# A nanobody against an AlpA family phage regulatory protein

The starting design is a nanobody that holds its target, an AlpA family phage regulatory protein from Chromatiaceae, mainly through CDR3 and CDR2. Every structure here, and every gain or loss in binding, comes from computation and not from experiment.

The target sequence is: MHTPATPRRYLRERALAEHLSVHRSTLRRWVARGLMPAPIRLGLRTVVWDAEEIEHWQAARAAAPRGQPE

The nanobody starts as: QVQLQESGGGLVQAGGSLRLSCAVSGSIFSILNTDWYRQAPGKQRELVASLDDLGGTGYADSVKGRFTITRDNAKNTVYLQMNSLKPEDTAVYYCHAVLLLEDDRDYIYAYWGQGTQVTVSS

In silico complex, binder last:
């Protein structure tokens, strides 16, 4: 039995960096340190992040106490 | 609103051929990737074939040399030519498309078709 699914939304690296207001090198560092959701490969070569996963992660960041401002 | 419409499934004798089609419609978009998946009863959905926007292809080992994925970008239609069919190829085949929509270029969207049944009798 199959049911049509709501389309999944994804962000490429540039769009995600803009979305989070950080440079792509910061994104790569956060991924490497396990500080954000890992990217996935969509199809043969497209590296993306699941937008819902990013939104949940952002919500958790916004709700958590922050360290000292820099 | 984007829709994927599969067609071309049916009943075929082992050794036969079928050509599946999946037409993508409903908005202005660029196709980044198209895939065919299949799901047999009681099994997990598996990737069968993939075609990206640069012409790169990938196939499951079980179908290499027998199946060919192509796309007609003018018609926004992806095809799966299935030759030398075996009873093990019996499944519901799903089209999957990864699109960049002109109205929302911040996101990439992935859509599934409703599926088309392929039954290969021995």
């Amino acid at each position: 039995m199959h049911t049509p699914a709501t389309p999944r939304r994804y962000l490429r690296e540039r769009a995600l960096a803009e979305h989070l207001s950080v440079h792509r090198s910061t994104l790569r560092r956060w991924v490497a340190r396990g500080l954000m959701p890992a990217p996935i490969r969509l199809g043969l070569r497209t590296v993306v992040w699941d937008a819902e996963e990013i939104e949940h992660w952002q919500a958790a960041r916004a709700a958590a106490p922050r360290g000292q401002p820099e | 609103q984007v829709q994927l419409q599969e067609s071309g499934g049916g009943l075929v004798q082992a050794g036969g051929s079928l050509r599946l089609s999946c037409a993508v419609s409903g908005s202005i978009f660029s196709i980044l990737n198209t895939d065919w998946y299949r799901q047999a009863p009681g099994k997990q959905r598996e990737l069968v074939a993939s075609l990206d926007d640069l012409g790169g292809t990938g196939y499951a080992d079980s179908v290499k040399g027998r199946f060919t994925i192509t796309r007609d970008n003018a018609k926004n239609t992806v095809y799966l030519q299935m030759n030398s069919l075996k009873p093990e190829d019996t499944a519901v085949y799903y089209c999957h498309a990864v699109l960049l929509l002109e109205d929302d270029r911040d996101y990439i969207y992935a859509y599934w078709g409703q599926g088309t049944q392929v039954t290969v009798s021995s």

Numbering runs sequentially along each chain and follows no antibody scheme. The binder's CDR3, from Y107 to Y111, lies along the target's loop from P7 to R12, pairing with it through backbone hydrogen bonds. Binder V98 rests on target L42. In CDR2, S50, D52 and L54 meet a second target loop at L44 and R45, where D52 forms a salt bridge. Each mutant is built on and compared with the template, meaning the best design so far.

## CDR3 beside the target's Y10

What does I108->V + A110->E do to the starting design? This mutant is predicted to bind more tightly and becomes the template. V108 keeps isoleucine's backbone bond to target Y10 and its contacts with Y10 and R12, and adds V48. E110 gives up alanine's backbone bond to target R8, but hydrogen-bonds to Y10 and reaches L42. Binder N33 also engages target G43 and the L44 backbone. Neither substitution can be credited alone.

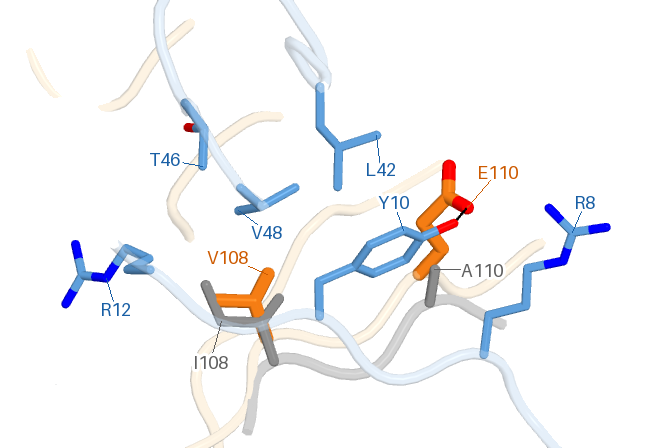
I108->V + A110->E near target Y10, R12, L42 and V48, with old side chains in gray, new ones in orange and target residues in blue. Only one of the repeated predictions is pictured each time, with dashes for its possible hydrogen bonds; some don't hold up in repeat predictions, and the text doesn't count them.

How does a larger side chain fare, in V108->Y? The predicted effect is strongly negative. The backbone bond survives, but tyrosine loses valine's packing against target Y10 and V48, keeping R12. Binder N33 also lets go of the target. The site probably suits a compact, branched side chain better than a ring.

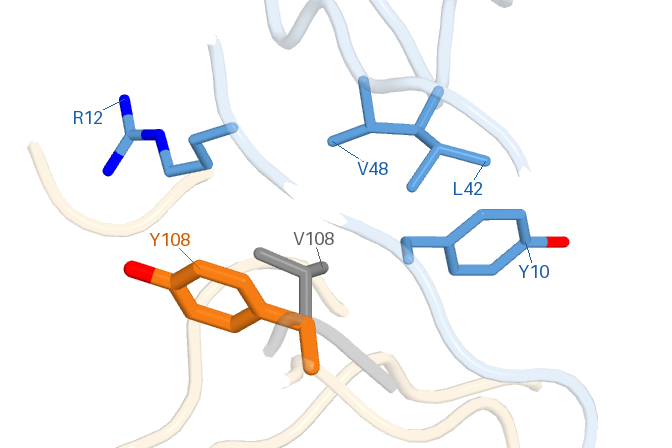
V108->Y beside target Y10, R12 and V48.

## Around the target's G43 to R45 loop

What happens when two acids are lengthened, in D35->E + D53->E? The mutant is expected to be a much weaker binder. Position 35 only grazes target G43 either way, but E53 loses the salt bridge that D53 makes with target R45 in the template. Binder N33 and S50 lose their hold on this loop too. Keeping a charge, it seems, need not preserve its geometry.

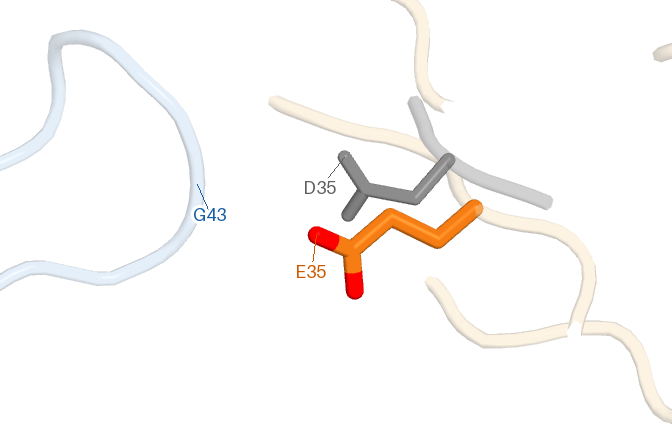
D35->E beside target G43.

And G56->Y + Y107->R? This pair underperforms badly in silico, and the model cannot place the binder reliably. In the template, G56 brushes target L44, while Y107 lies against R9, L11 and A51. An arginine beside target R9 might be repelled, or the new tyrosine might crowd the loop, but both are conjecture.

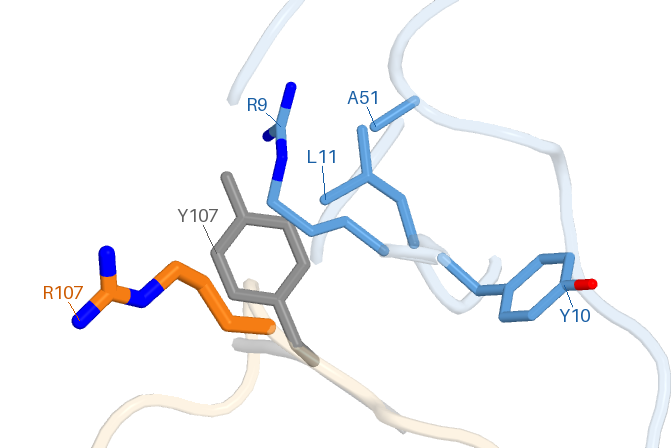
Y107->R among target R9, Y10, L11 and A51.

What about trimming a side chain with V98->A? Predicted binding is essentially unchanged, so the template stays. Alanine still touches target L42, while binder E110 trades its L42 contact for a backbone bond to R8. Valine's extra methyl groups appear dispensable here.

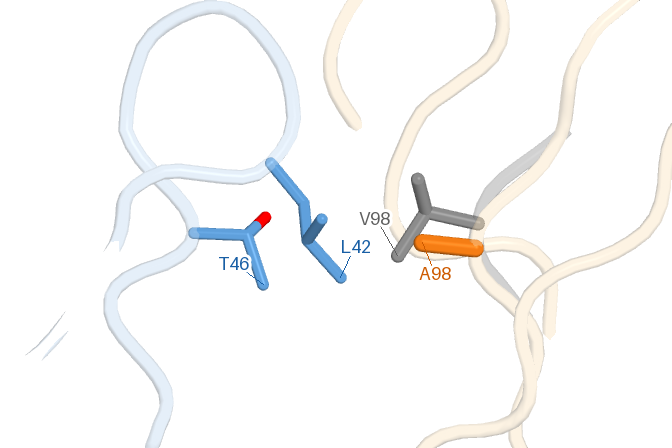
V98->A near target L42 and T46.

What follows from D35->T? It is expected to help, and T35 is carried forward. Aspartate only skims target G43, and threonine has no lasting target contact, though binder L100 now leans on R12. The contacts do not clearly explain the gain. Removing an unpartnered charge near the interface may lower the cost of shedding water.

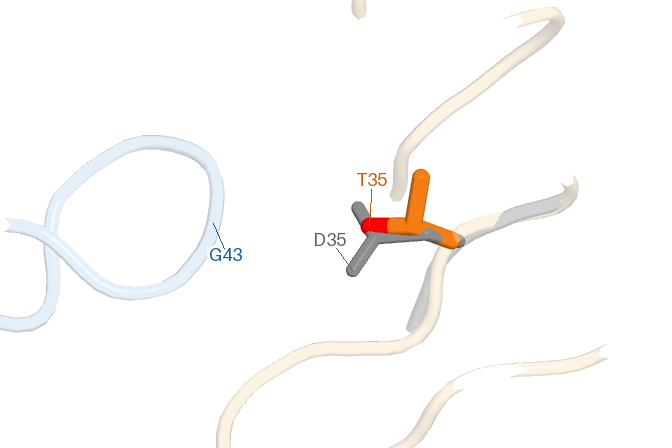
D35->T near target G43.

## Facing the target's arginines

What if two leucines facing arginines become acids, in L54->D + L100->D? The mutant is predicted to bind far more weakly. Packing gives way to salt bridges, D54 with target R45 and D100 with R12, while binder N33 loses G43 and its bond to the L44 backbone. Exposed salt bridges compete with water, and these may not repay the contacts lost.

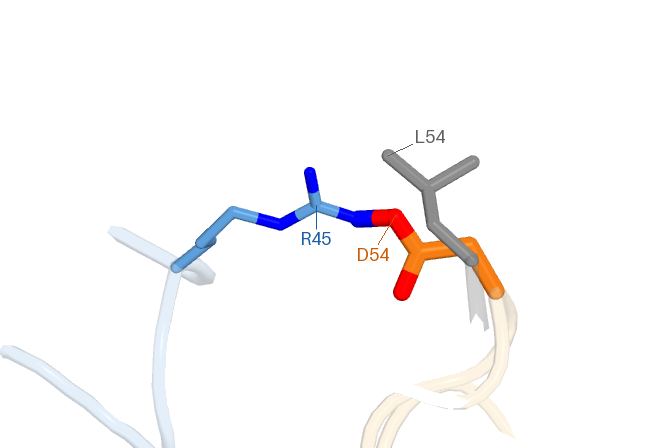
L54->D beside target R45.

How does L54->H + Y109->L compare? It performs about as well as the template in silico and is not adopted. H54 stays against target R45 and adds a hydrogen bond, but binder D52 loses its salt bridge there. L109 keeps tyrosine's contact with target R9 and drops P7. Gains and losses may simply cancel.

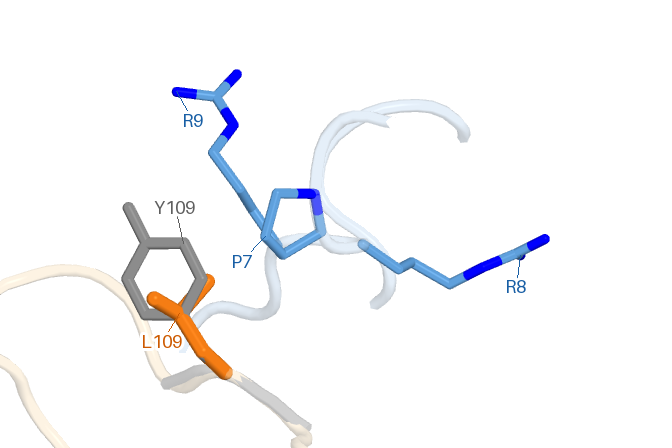
Y109->L along target P7, R8 and R9.

What comes of N33->G + E110->P? The pair is expected to hurt greatly, and no trustworthy binding arrangement emerges. Glycine removes the side chain that meets target G43 and L44. Proline cannot supply glutamate's side-chain hydrogen bond to Y10, and it constrains the CDR3 backbone. Either could be responsible.

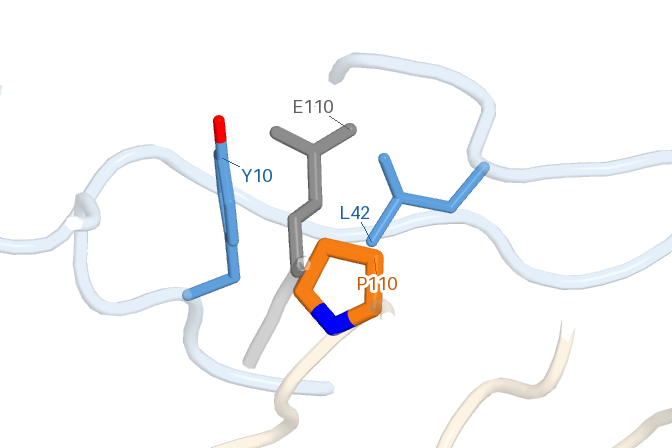
E110->P near target Y10 and L42.

Suppose the leucines touching target R12 turn polar, with L32->T + L100->Q? The predicted effect is negative. T32 still touches R12, but Q100 drifts off it. Binder N33 exchanges target G43 and L44 for a hydrogen bond to T46, and framework L47 moves onto G43 and L44. Both the lost nonpolar contact and this rearrangement might contribute.

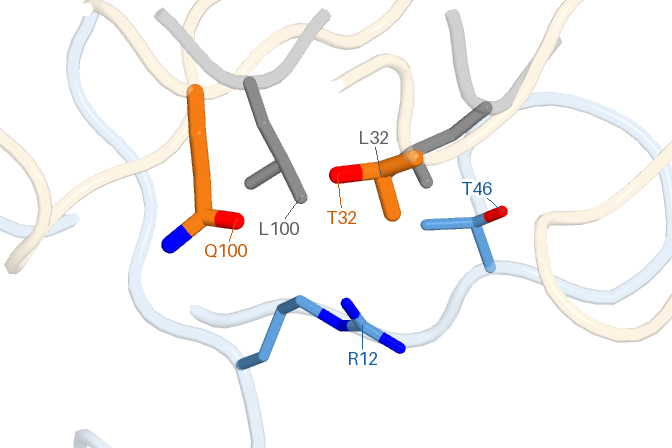
L32->T + L100->Q near target R12 and T46.

Where does S50->K + Y109->L lead? This mutant is expected to be a far weaker binder, with no dependable placement on the target. In the template, S50 sits against target L44, and Y109 against P7 and R9. Since L109 was tolerated alongside H54, suspicion falls on the lysine, a long cation replacing a small residue near target R45.

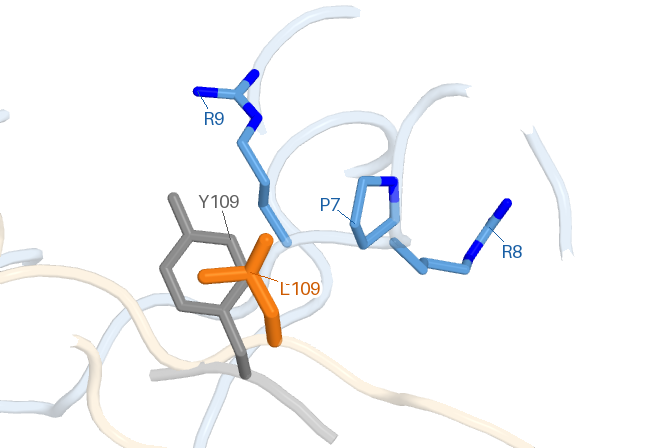
Y109->L beside target P7, R8 and R9.

## CDR1 and the middle of CDR3

What is the effect of N33->E + D106->L? The mutant outperforms the template in silico and replaces it. Where asparagine touches G43 and bonds to the L44 backbone, E33 lies along target G43 to R45 and hydrogen-bonds to the backbone of L44, R45 and T46, as well as the T46 side chain. A carboxylate is well suited to a loop offering backbone NH groups. Meanwhile D106, an acid close to target E18, becomes a leucine resting on L11.

The binder also shifts. Its L47 meets target L44, the backbone of G56 and T57 bonds to R45, and L54 leaves R45. Either substitution, or both, could underlie the gain.

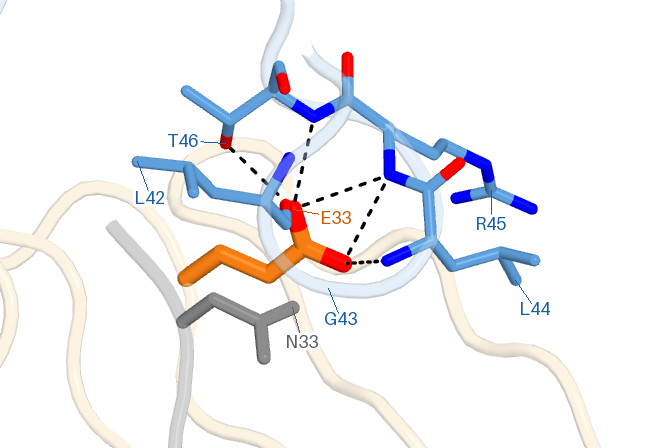
N33->E against the target stretch from L42 to T46.

What does L54->D do by itself in this setting? Its predicted effect is neutral, and the template stands. Neither leucine nor aspartate has a persistent target contact now. The earlier loss involved D100 and a different pose, so it need not carry over.

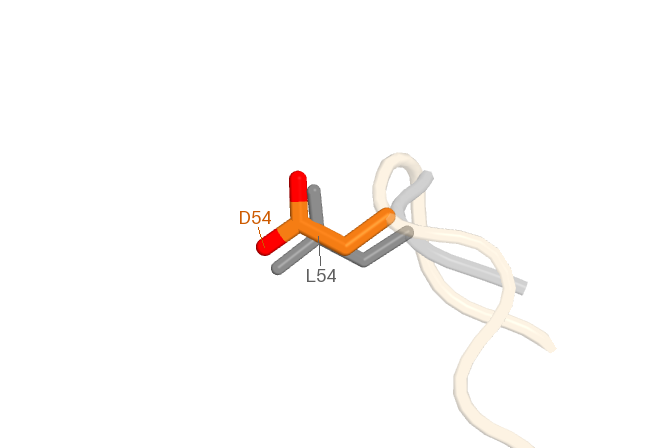
L54->D, with no target residue near enough to be drawn.

And F29->S + L106->E? The mutant is predicted to bind about as tightly as the template. Position 29 stays off the target. E106 keeps leucine's contact with target L11 and adds a hydrogen bond to H19, while binder V108 slips off V48. Glutamate's longer chain may provide nonpolar contact that aspartate could not.

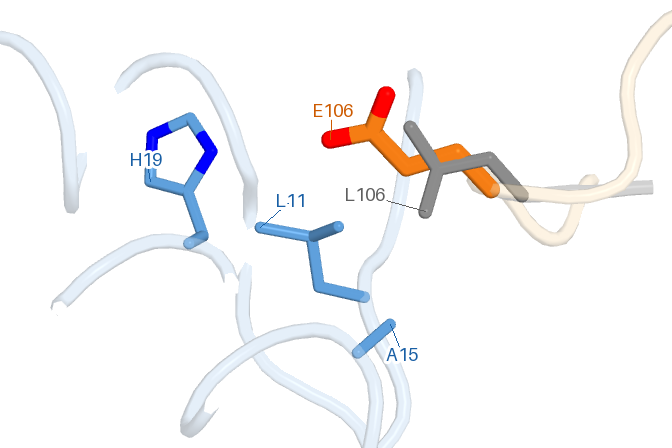
L106->E near target L11, A15 and H19.

## The edges of CDR2 and CDR3

What changes with L54->D + G56->V? Predicted binding barely moves. Position 54 remains clear of the target, and V56 replaces glycine's backbone hydrogen bond to target R45 with side-chain contact. The exchange appears roughly even.

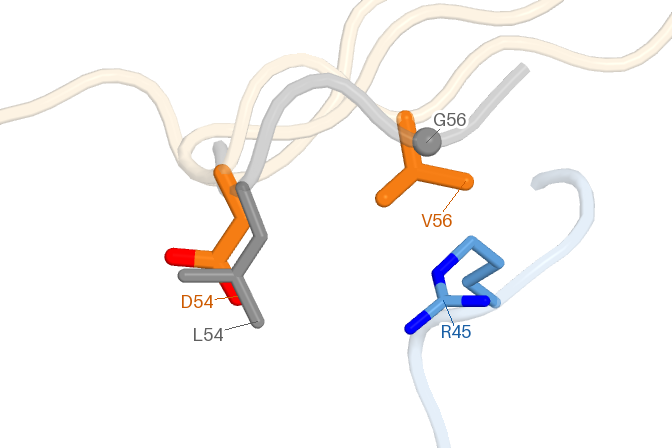
L54->D + G56->V near target R45.

What if a charge moves along CDR3, in E102->L + L106->E? The pair is expected neither to help nor to hurt. Position 102 has no regular partner before or after. E106 only brushes target Y10, L11, A15 and H19, which suggests that leucine's firmer contact with L11 is not essential.

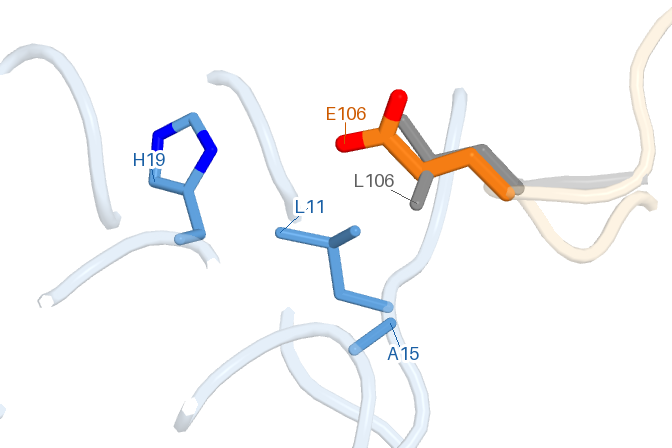
L106->E beside target L11, A15 and H19.

How about L100->A + L106->E? The mutant matches the template in silico. L100 is by now only in glancing contact with target R12, and alanine loses that. E106 touches L11, while binder V98 and V108 lose target T46 and V48, respectively, at no evident net cost.

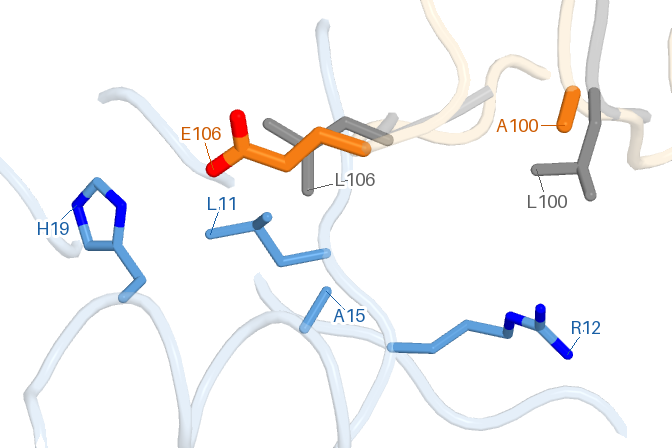
L100->A + L106->E near target L11, R12, A15 and H19.

Does G56->V + L99->V alter anything? It is expected to be an equally strong binder. Valine 56 again leans on target R45 in place of the backbone bond, and position 99 has no sustained target contact with either side chain.

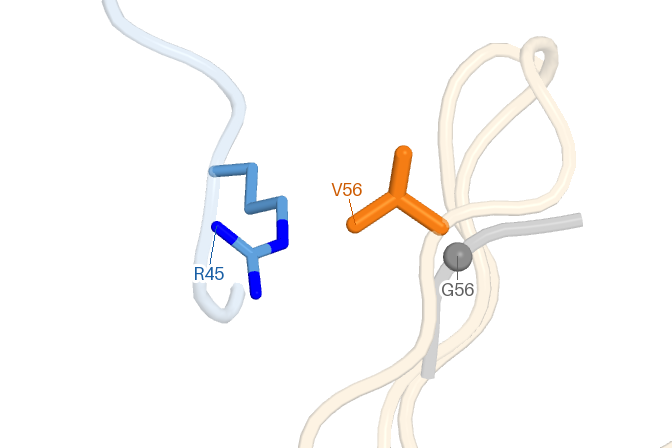
G56->V beside target R45.

What results from F29->S + G56->V? The predicted effect is negligible, and the template is retained. Position 56 makes the same exchange at target R45. Neither phenylalanine nor serine at 29 engages the target, which probably explains that position's tolerance.

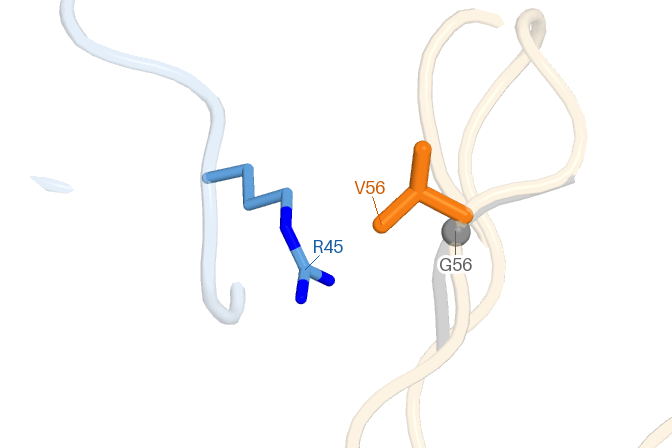
G56->V next to target R45.

## What the target asks of a binder

The best design carries N33->E + D35->T + D106->L + I108->V + A110->E. It is predicted to bind far more tightly than the starting nanobody, and its interface is modelled with confidence.

Its sequence is: QVQLQESGGGLVQAGGSLRLSCAVSGSIFSILETTWYRQAPGKQRELVASLDDLGGTGYADSVKGRFTITRDNAKNTVYLQMNSLKPEDTAVYYCHAVLLLEDDRLYVYEYWGQGTQVTVSS

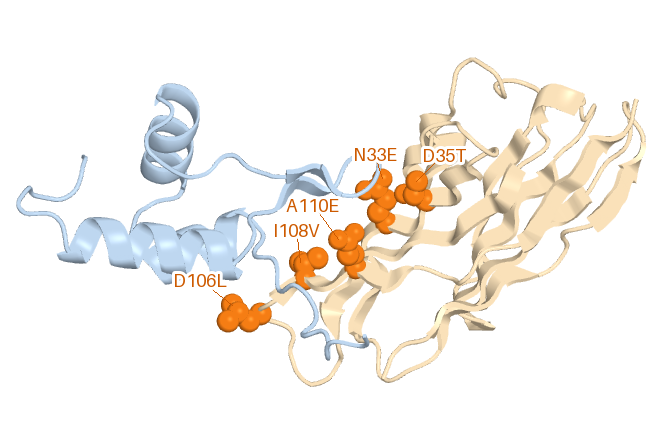
The final complex, with the target in pale blue, the binder in pale orange and side chains that differ from the start as orange spheres.

The predictions favor a binder that holds both target loops. Along P7 to R12, they favor a compact, branched residue at binder position 108, backbone-paired with target Y10 and touching R12 and V48. Around it sit the binder's aromatic Y107 against R9, L11 and A51, and E110 hydrogen-bonded to Y10. At the target's G43 to T46 stretch, they favor a glutamate at binder position 33 to bond with the backbone, supported by L47 and a small S50 against L44, and by D52 paired with R45.

Nearby, the predictions prefer threonine to aspartate at binder position 35, and accept leucine or glutamate at 106. In the final pose, positions 29, 54, 99, 100 and 102 tolerate the substitutions tried, and 56 accepts valine.

The clearest thing to avoid is a bulky ring at 108. Paired substitutions also caution against positive charges at 50 or 107, glycine at 33, proline at 110 and a longer acid at 53, though none was tested alone. Adding acids simply because arginines are nearby brings no predicted gain, and several of the weaker mutants share a loosened hold by binder position 33 on the target's loop.